The target is Immunity protein 68 from Bacteroidales.

Target sequence: MELYIKKWWGNYIGGCDDSLLLLDYFGNQEQYNLELSKILSDIHLNVLLKEDSVNGGDVYFCIDESYEPHFDMAIDVVIDLSAILLESIKNGEVNIEELDPNSEYSNFFSISTSKDDAMLLLSGLNKFINAPQEYELADFMDENELKELVDACKEMSSILTDCISQM

Starting nanobody, numbered sequentially along the chain: QVQLQESGGGLVQAGGSLRLSCAASGYLFRFYGMGWYRQAPGKEREFVAAISRRGDTDYADSVKGRFTISRDNAKNTVYLQMNSLKPEDTAVYYCAALGSSLTDYYYWGQGTQVTVSS

Computed backbone of the complex, before any changes:
């Protein structure tokens, strides 16, 4: 099944090293059905979203090996996870190979969520949309690039809002 | 697709200096950490230096204080300044774009030879 998010994914969404780390997280999940609450907790994004602290800085999570990867920017993860949630809602499941054809992972997964958890993630996306220049991510993009990213995020946010309202 | 092309290798006397460059093609270079690795004949490839997207650096102990990694995002280029070169630094040097973990390097260059004569 072709990605629902194909028009956005692989450019400024899903197109950074934080995106690959997020796919590595999903590729290492043993279960097909994943709860959004658990995803947010595992990658420590739930606390940052509640504290409104996603505009920059490192987000660490622990893998059981002797290395400690981290996301460079929490907002990369908010944006990418919002897209992945939308894919799961629209297509019923997510295929890692479609998100990254070079991936060593071939698993599929589906994301289940409460309305509250989906709204928490969406709130992080909307805060970026409303004030993108306040995020460290904007320091790496010119005005046209940032506008393109924000416009894509607005489209996703509108669709996600509709999806969540019907839950 | 990101493509990486190293340059600046060559023959240098011990104690000398070289500067390696790695030119990246692809509009998303600014969104990846970059690294340098090296492989001497008959040895395993080893880490030399890394620089995060945000500019944080890390070095192998064997090169600390002698090598400096830097990046120029406007030119889509990462550099390795190598000073006080030793014969033990002789290797093929590879540029890499860092992936999701230190074990998953996503893009690699073709390599450039550095030879340090005594």
């Amino acid at each position: 099944m072709e990605l629902y998010i194909k028009k956005w994914w692989g450019n400024y969404i899903g197109g950074c090293d934080d995106s690959l780390l997020l796919l590595d997280y999903f590729g290492n999940q043993e279960q097909y059905n994943l709860e959004l609450s658990k995803i947010l907790s595992d990658i420590h994004l739930n606390v940052l979203l509640k504290e409104d602290s996603v505009n920059g800085g490192d987000v660490y999570f622990c893998i059981d090996e002797s290395y400690e990867p981290h996301f460079d920017m929490a907002i990369d993860v908010v944006i990418d996870l919002s897209a992945i949630l939308l894919e799961s809602i629209k297509n019923g499941e997510v295929n890692i190979e479609e998100l990254d054809p070079n991936s060593e992972y071939s698993n599929f997964f589906s994301i289940s969520t409460s309305k509250d958890d989906a709204m928490l993630l969406l709130s992080g996306l909307n805060k970026f949309i409303n004030a993108p220049q306040e995020y460290e991510l904007a320091d790496f993009m010119d005005e046209n690039e940032l506008k393109e990213l924000v416009d894509a995020c607005k489209e996703m946010s509108s669709i996600l809002t509709d999806c969540i309202s019907q839950m | 697709q990101v493509q990486l092309q190293e340059s600046g290798g060559g023959l240098v006397q011990a104690g000398g200096s070289l500067r390696l460059s790695c030119a990246a093609s692809g509009y998303l270079f600014r969104f990846y950490g970059m690294g340098w690795y090296r492989q001497a004949p008959g040895k395993e490839r080893e880490f030399v230096a890394a620089i995060s997207r945000r500019g944080d650096t890390d070095y192998a102990d064997s090169v600390k204080g002698r090598f400096t990694i830097s990046r120029d995002n406007a030119k889509n280029t990462v550099y390795l300044q190598m000073n006080s070169l030793k014969p033990e630094d002789t290797a093929v040097y590879y540029c890499a774009a860092l992936g999701s973990s230190l074990t998953d390097y996503y893009y690699w260059g073709q390599g450039t030879q550095v030879t340090v004569s005594s």

All structures and binding outcomes here are computed from models of the complex, not measured.

The first mutant combines p.Phe31Tyr and p.Ser100Val and is predicted to bind more weakly, so the starting design remains the template. The binder's Phe31, in CDR1, rests against target Tyr12, Cys16 and Met141, while its Ser100, in CDR3, touches target Leu21 and Asp24. An added hydroxyl may suit the first, largely nonpolar site poorly, but the mutant has no reliable pose to check.

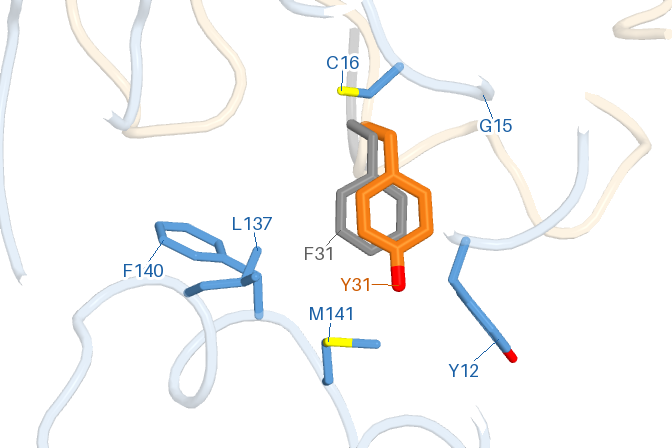
p.Phe31Tyr near target Tyr12, Cys16 and Met141, with the old side chain gray, the new one orange and target residues blue. These views use one predicted model apiece and draw its polar contacts as dashes; the text goes by what most predictions agree on, which may be fewer bonds.

With p.Leu28Gln and p.Thr103Arg, the nanobody is predicted to bind more tightly, and this becomes the template. Gln28 gives up leucine's packing on target Tyr12 and Gly15, and neighboring Tyr27 loses contacts too. In CDR3, however, Arg103 reaches target Tyr67, where threonine had no steady partner. That reach may outweigh the losses, though the mutations are not separated.

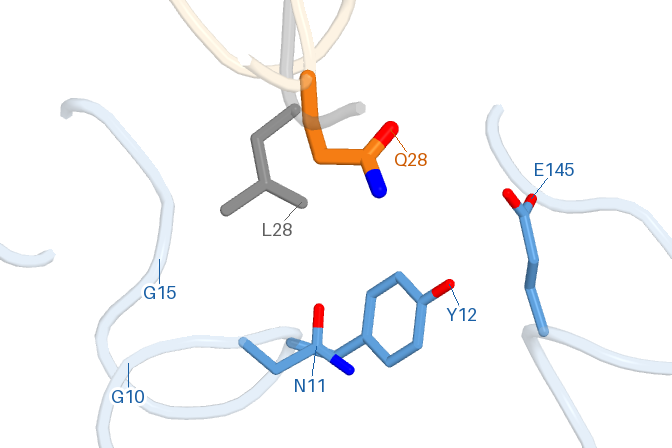
p.Leu28Gln beside target Asn11, Tyr12 and Gly15.

Pairing p.Tyr32Ser with p.Ser100Ala gives much weaker predicted binding. The binder's Tyr32 lies across target Gly15, Cys16, Asp17 and Leu20 and hydrogen-bonds to the Gly15 backbone. Serine is probably too small to cover that surface, although the change at binder position 100, beside target Asp24, may also count. No dependable pose emerges.

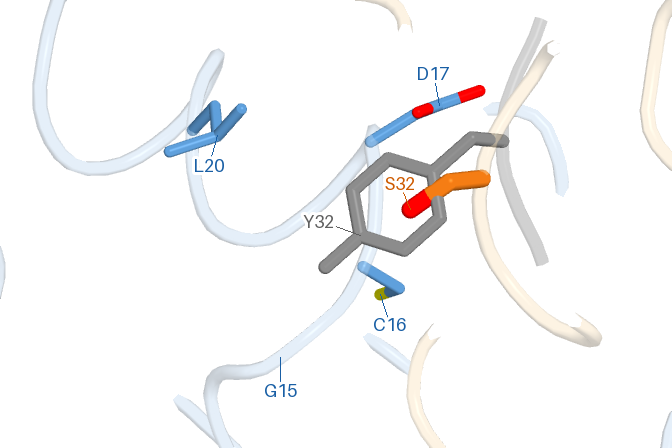
p.Tyr32Ser with target Gly15, Cys16, Asp17 and Leu20.

The CDR3 mutations p.Leu98Pro and p.Leu102Asn are predicted to tighten binding, and both enter the template. Pro98, like the leucine before it, only grazes target Leu20. Leu102 scarcely reached the target, whereas asparagine sits against target Leu21 and Tyr67 and hydrogen-bonds to Asp24 and Tyr67. The amide seems to suit these polar partners, and proline may help by restraining the loop.

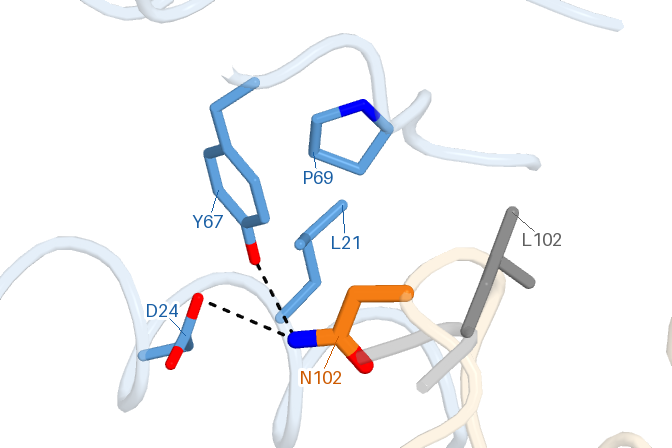
p.Leu102Asn near target Leu21, Asp24 and Tyr67.

Next, p.Gln28Pro is predicted to bind more weakly and is dropped. In the current template, Gln28 hydrogen-bonds to target Asn11, which proline's side chain cannot do. The binder's Arg53 also loses contact with target Asp17 and Phe140, so the cost may extend beyond CDR1.

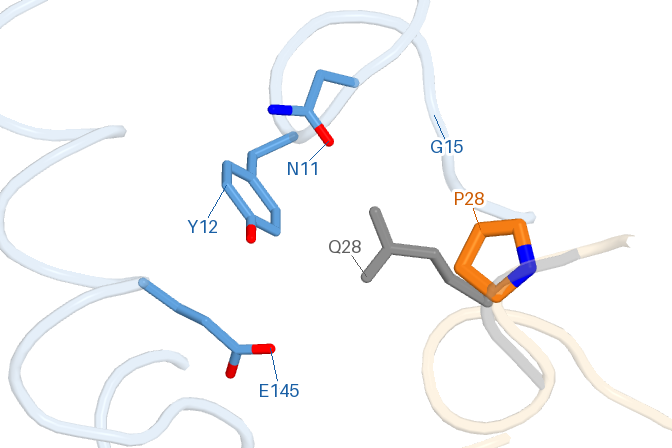
p.Gln28Pro beside target Asn11, Tyr12 and Gly15.

A mutant carrying p.Gly99Ala is predicted to bind much more tightly and becomes the template. Gly99 only brushed target Asp17 and Leu20. Now the pose shifts, and the Ala99 backbone hydrogen-bonds to target Asn102. Further along CDR3, the binder's Ser101 meets target Asp100 and Ser103, its Asn102 moves to target Ser103, Glu104 and Tyr105, and its Arg103 forms a salt bridge with target Asp24. Alanine allows fewer backbone conformations than glycine, so it probably works by shaping the loop.

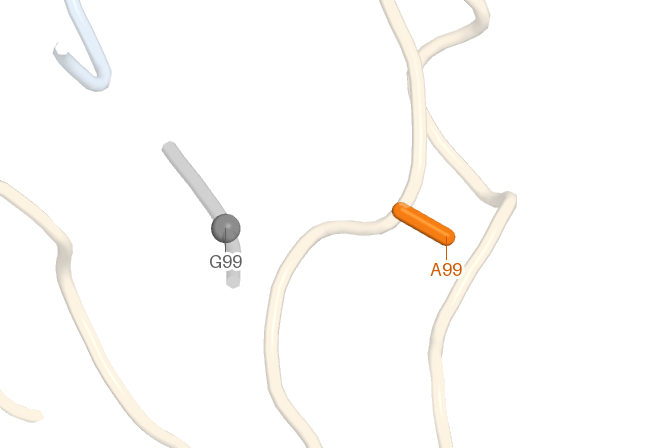
p.Gly99Ala, with the earlier binder overlaid on the mutant's pose and no target residue near enough to draw.

Together, p.Arg53Glu and p.Ser101Asp are predicted to weaken binding greatly. Arg53, in CDR2, forms salt bridges with target Asp18 and Asp76, while Ser101 hydrogen-bonds to target Asp100 and Ser103. Both mutations put negative charge where acidic residues are waiting. Repulsion is a likely explanation, though the mutant's pose is uncertain.

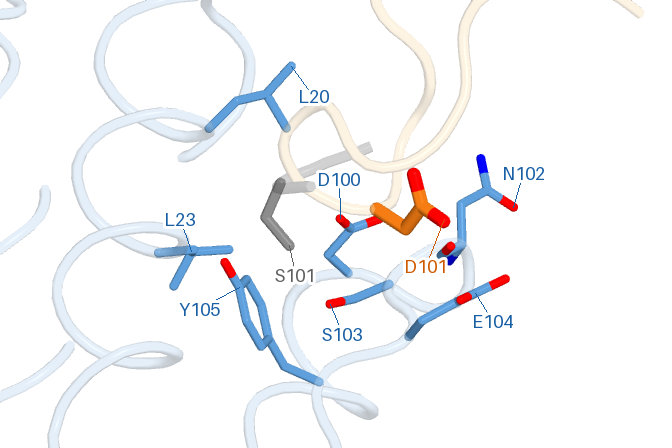
p.Ser101Asp overlaid on the template's pose, near target Leu20, Leu23, Asp100 and Ser103.

The mutant with p.Tyr32Glu and p.Arg103Ala is also predicted to bind far more weakly, and has no trustworthy pose. Glutamate replaces a broad ring with a negative charge near target Asp17. Alanine can make neither Arg103's salt bridge to target Asp24 nor its hydrogen bond to Tyr67. Either could be costly.

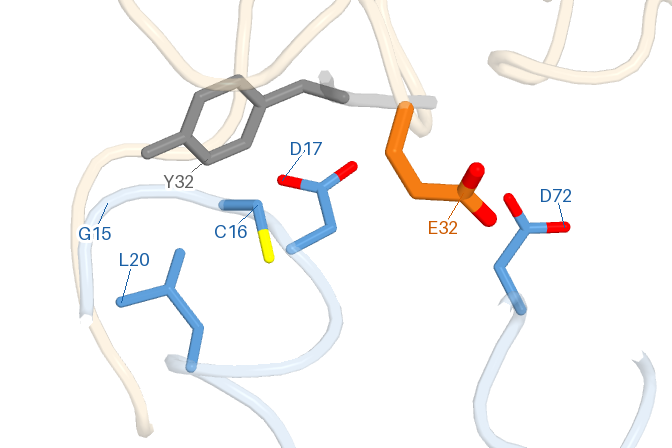
p.Tyr32Glu with target Gly15, Cys16, Asp17 and Leu20.

For p.Arg30Ile with p.Arg103His, the prediction is much weaker binding. In CDR1, Arg30 pairs with target Glu145 and hydrogen-bonds to the Phe140 backbone, whereas isoleucine hardly reaches Phe140. His103 still touches target Tyr67 but offers Asp24 only a hydrogen bond. Losing two salt bridges plausibly explains the drop.

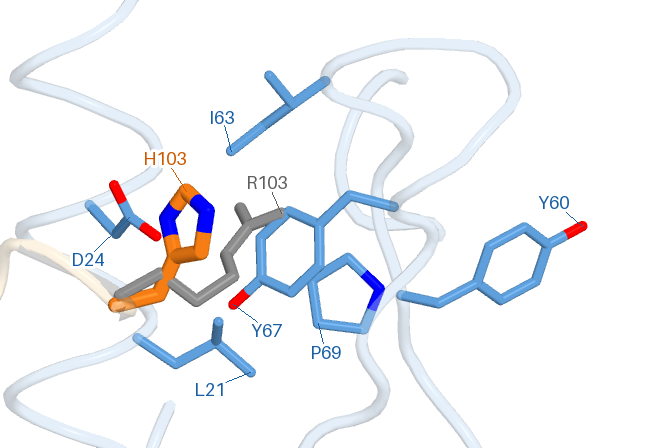
p.Arg103His near target Leu21, Asp24 and Tyr67.

Combining p.Arg53Lys and p.Tyr105Ile yields a mutant predicted to bind more weakly. Lys53 keeps the salt bridges to target Asp18 and Asp76 and adds one to Asp17, but no longer rests on Cys16. In CDR3, Ile105 still touches target Glu104, without tyrosine's hydrogen bond. The lost hydroxyl or arginine's flat end group may matter, but the pair cannot show which.

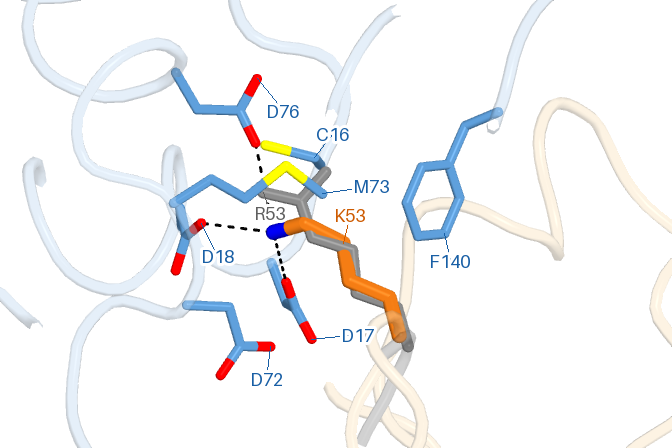
p.Arg53Lys among target Cys16, Asp17, Asp18 and Asp76.

On its own, the reversion p.Arg103Thr is predicted to bind more weakly than the template. Threonine touches target Asp24 but loses the salt bridge and all contact with Tyr67. This isolates the arginine's contribution and suggests that the site rewards a long, positive side chain.

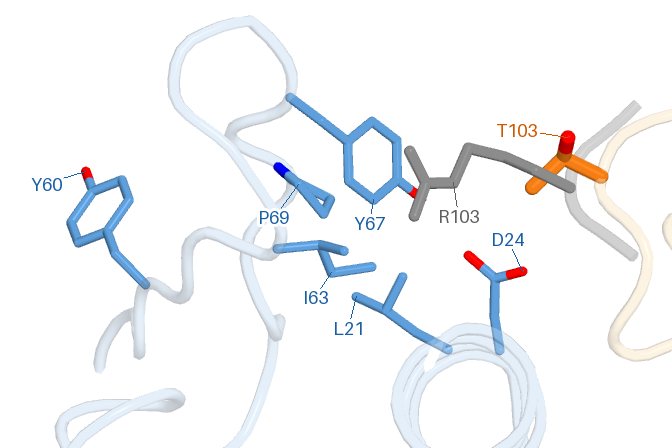
p.Arg103Thr near target Asp24 and Tyr67.

With p.Ser101Ala and p.Tyr107Gly, predicted binding is far weaker. Ser101 had nestled against target Leu20 and Leu23 while bonding to Asp100 and Ser103, and Tyr107 had hydrogen-bonded to target Asn102. Neither replacement holds a steady contact. The binder's Ala99 and Ser100 also let go of target Asn102, suggesting that these CDR3 contacts support one another.

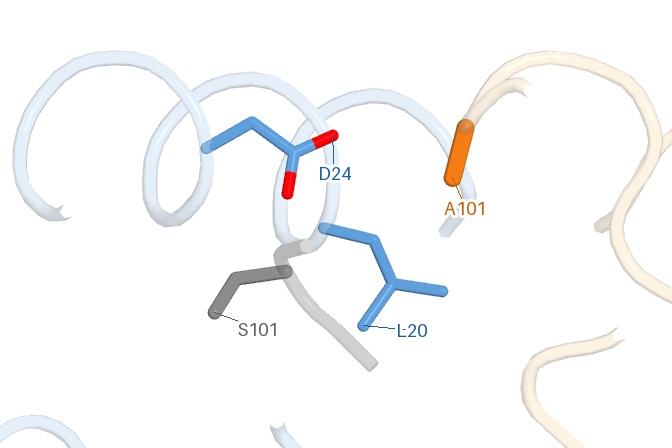
p.Ser101Ala near target Leu20 and Asp24, with the template overlaid on the mutant's pose.

The single mutation p.Arg30Met is predicted to weaken binding. Methionine is long enough to lie against target Phe140, but it loses both the hydrogen bond to that backbone and the salt bridge to Glu145. Nonpolar packing apparently cannot replace arginine's polar interactions here.

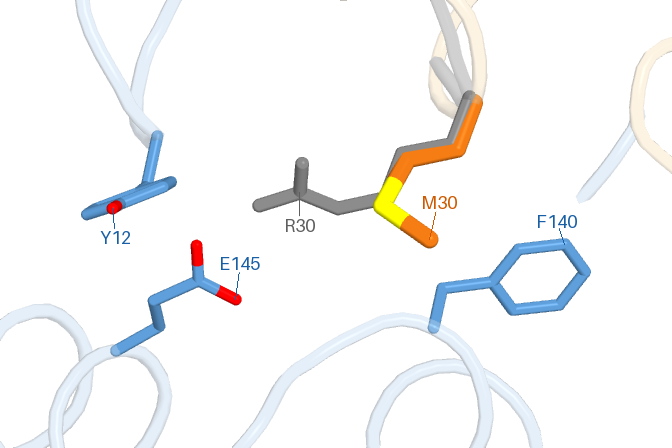
p.Arg30Met beside target Phe140 and Glu145.

Joining p.Phe31Tyr to p.Ser101Trp gives a mutant predicted to bind much more weakly, with no convincing pose. Tryptophan may be too bulky for serine's place against target Leu20, Leu23 and Asp100. Tyr31 again brings a hydroxyl toward target Tyr12, Cys16 and Met141, but its own effect remains unknown.

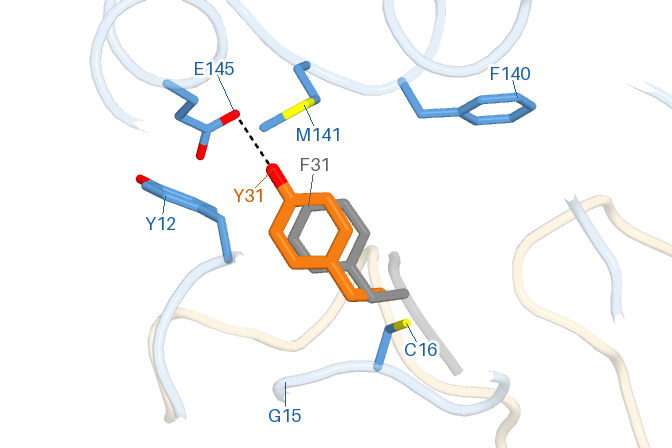
p.Phe31Tyr near target Tyr12, Cys16 and Met141.

Weaker binding is predicted for p.Ser52Asp with p.Tyr105Trp. In CDR2, Ser52 only skims target Asp72, and aspartate puts a like charge beside it. Trp105 loses tyrosine's hydrogen bond and most of its contact with target Glu104. A new salt bridge from the binder's Arg53 to Asp72 does not seem to compensate.

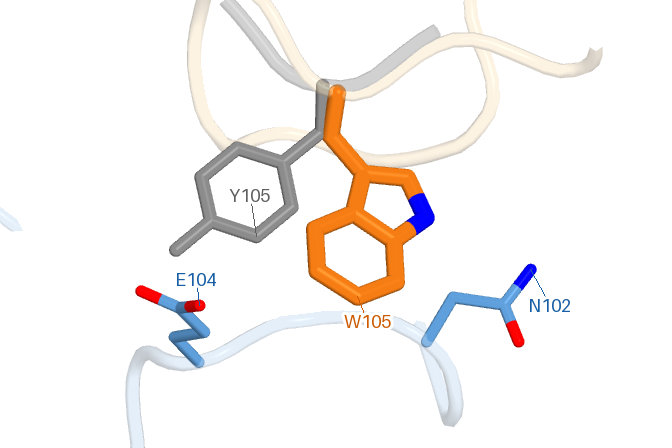
p.Tyr105Trp beside target Asn102 and Glu104.

When p.Tyr32Glu is paired with p.Tyr105Ala, the mutant is predicted to bind far more weakly. Both tyrosines contribute packing and hydrogen bonds, Tyr32 around target Gly15 and Cys16, and the binder's Tyr105 at target Glu104. The pose is unresolved, so their shares of the loss cannot be read.

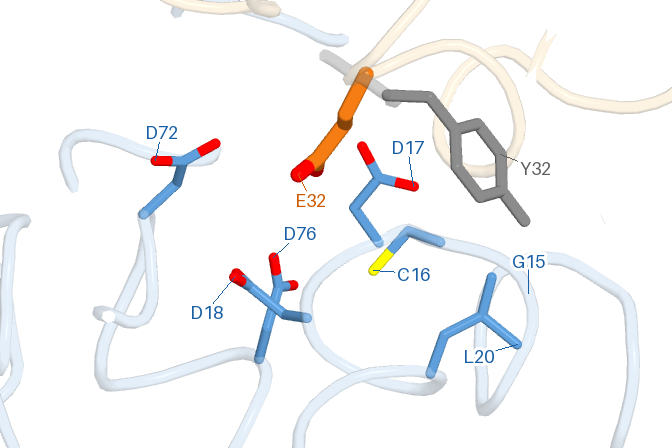
p.Tyr32Glu near target Gly15, Cys16, Asp17 and Leu20.

The combination of p.Tyr32Trp and p.Arg103Glu is predicted to bind much more weakly. Trp32 covers the same target residues as tyrosine, though it loses the hydrogen bond to the Cys16 backbone. Glu103 turns the salt bridge with target Asp24 into a meeting of like charges, making it the likelier cause.

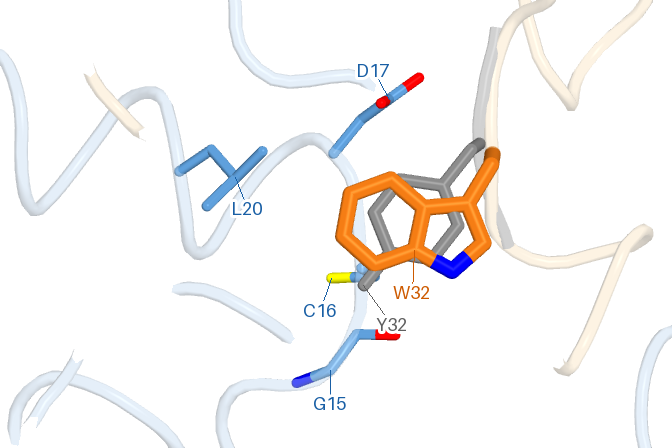
p.Tyr32Trp with target Gly15, Cys16, Asp17 and Leu20.

The best design is therefore the template carrying p.Leu28Gln, p.Leu98Pro, p.Gly99Ala, p.Leu102Asn and p.Thr103Arg. It has a confidently modeled interface and is predicted to bind much more tightly than the starting nanobody.

Final sequence: QVQLQESGGGLVQAGGSLRLSCAASGYQFRFYGMGWYRQAPGKEREFVAAISRRGDTDYADSVKGRFTISRDNAKNTVYLQMNSLKPEDTAVYYCAAPASSNRDYYYWGQGTQVTVSS

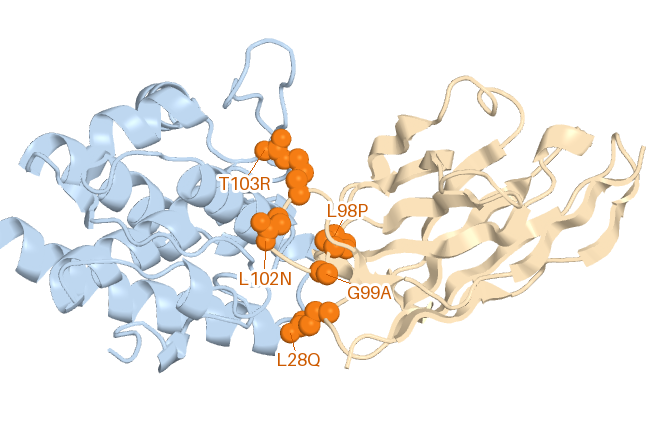
The final complex, with the target pale blue, the binder pale orange and side chains that differ from the start as orange spheres.

The predictions favor a binder that meets this acidic surface with well-placed positive charge: Arg30 at target Glu145, Arg53 at Asp18 and Asp76, and Arg103 at Asp24. Single mutations support the arginines at 30 and 103, while Arg54, paired with target Glu136, is untested. The binder's aromatic Phe31 and Tyr32 cover the patch around target Tyr12, Cys16 and Leu20, though neither is changed alone, and Gln28 supplies an amide for target Asn11.

In CDR3, the models prefer alanine over glycine at 99, apparently for loop shape. They also favor small polar side chains at binder positions 101 and 102 and tyrosines at 105 and 107, hydrogen-bonding along the target loop from Asp100 to Glu104, although that evidence comes from paired mutations. They argue against adding acidic residues near the target's aspartates, exchanging salt bridges for nonpolar contact, shrinking the interface tyrosines, and putting proline at 28 or a bulky residue at 101.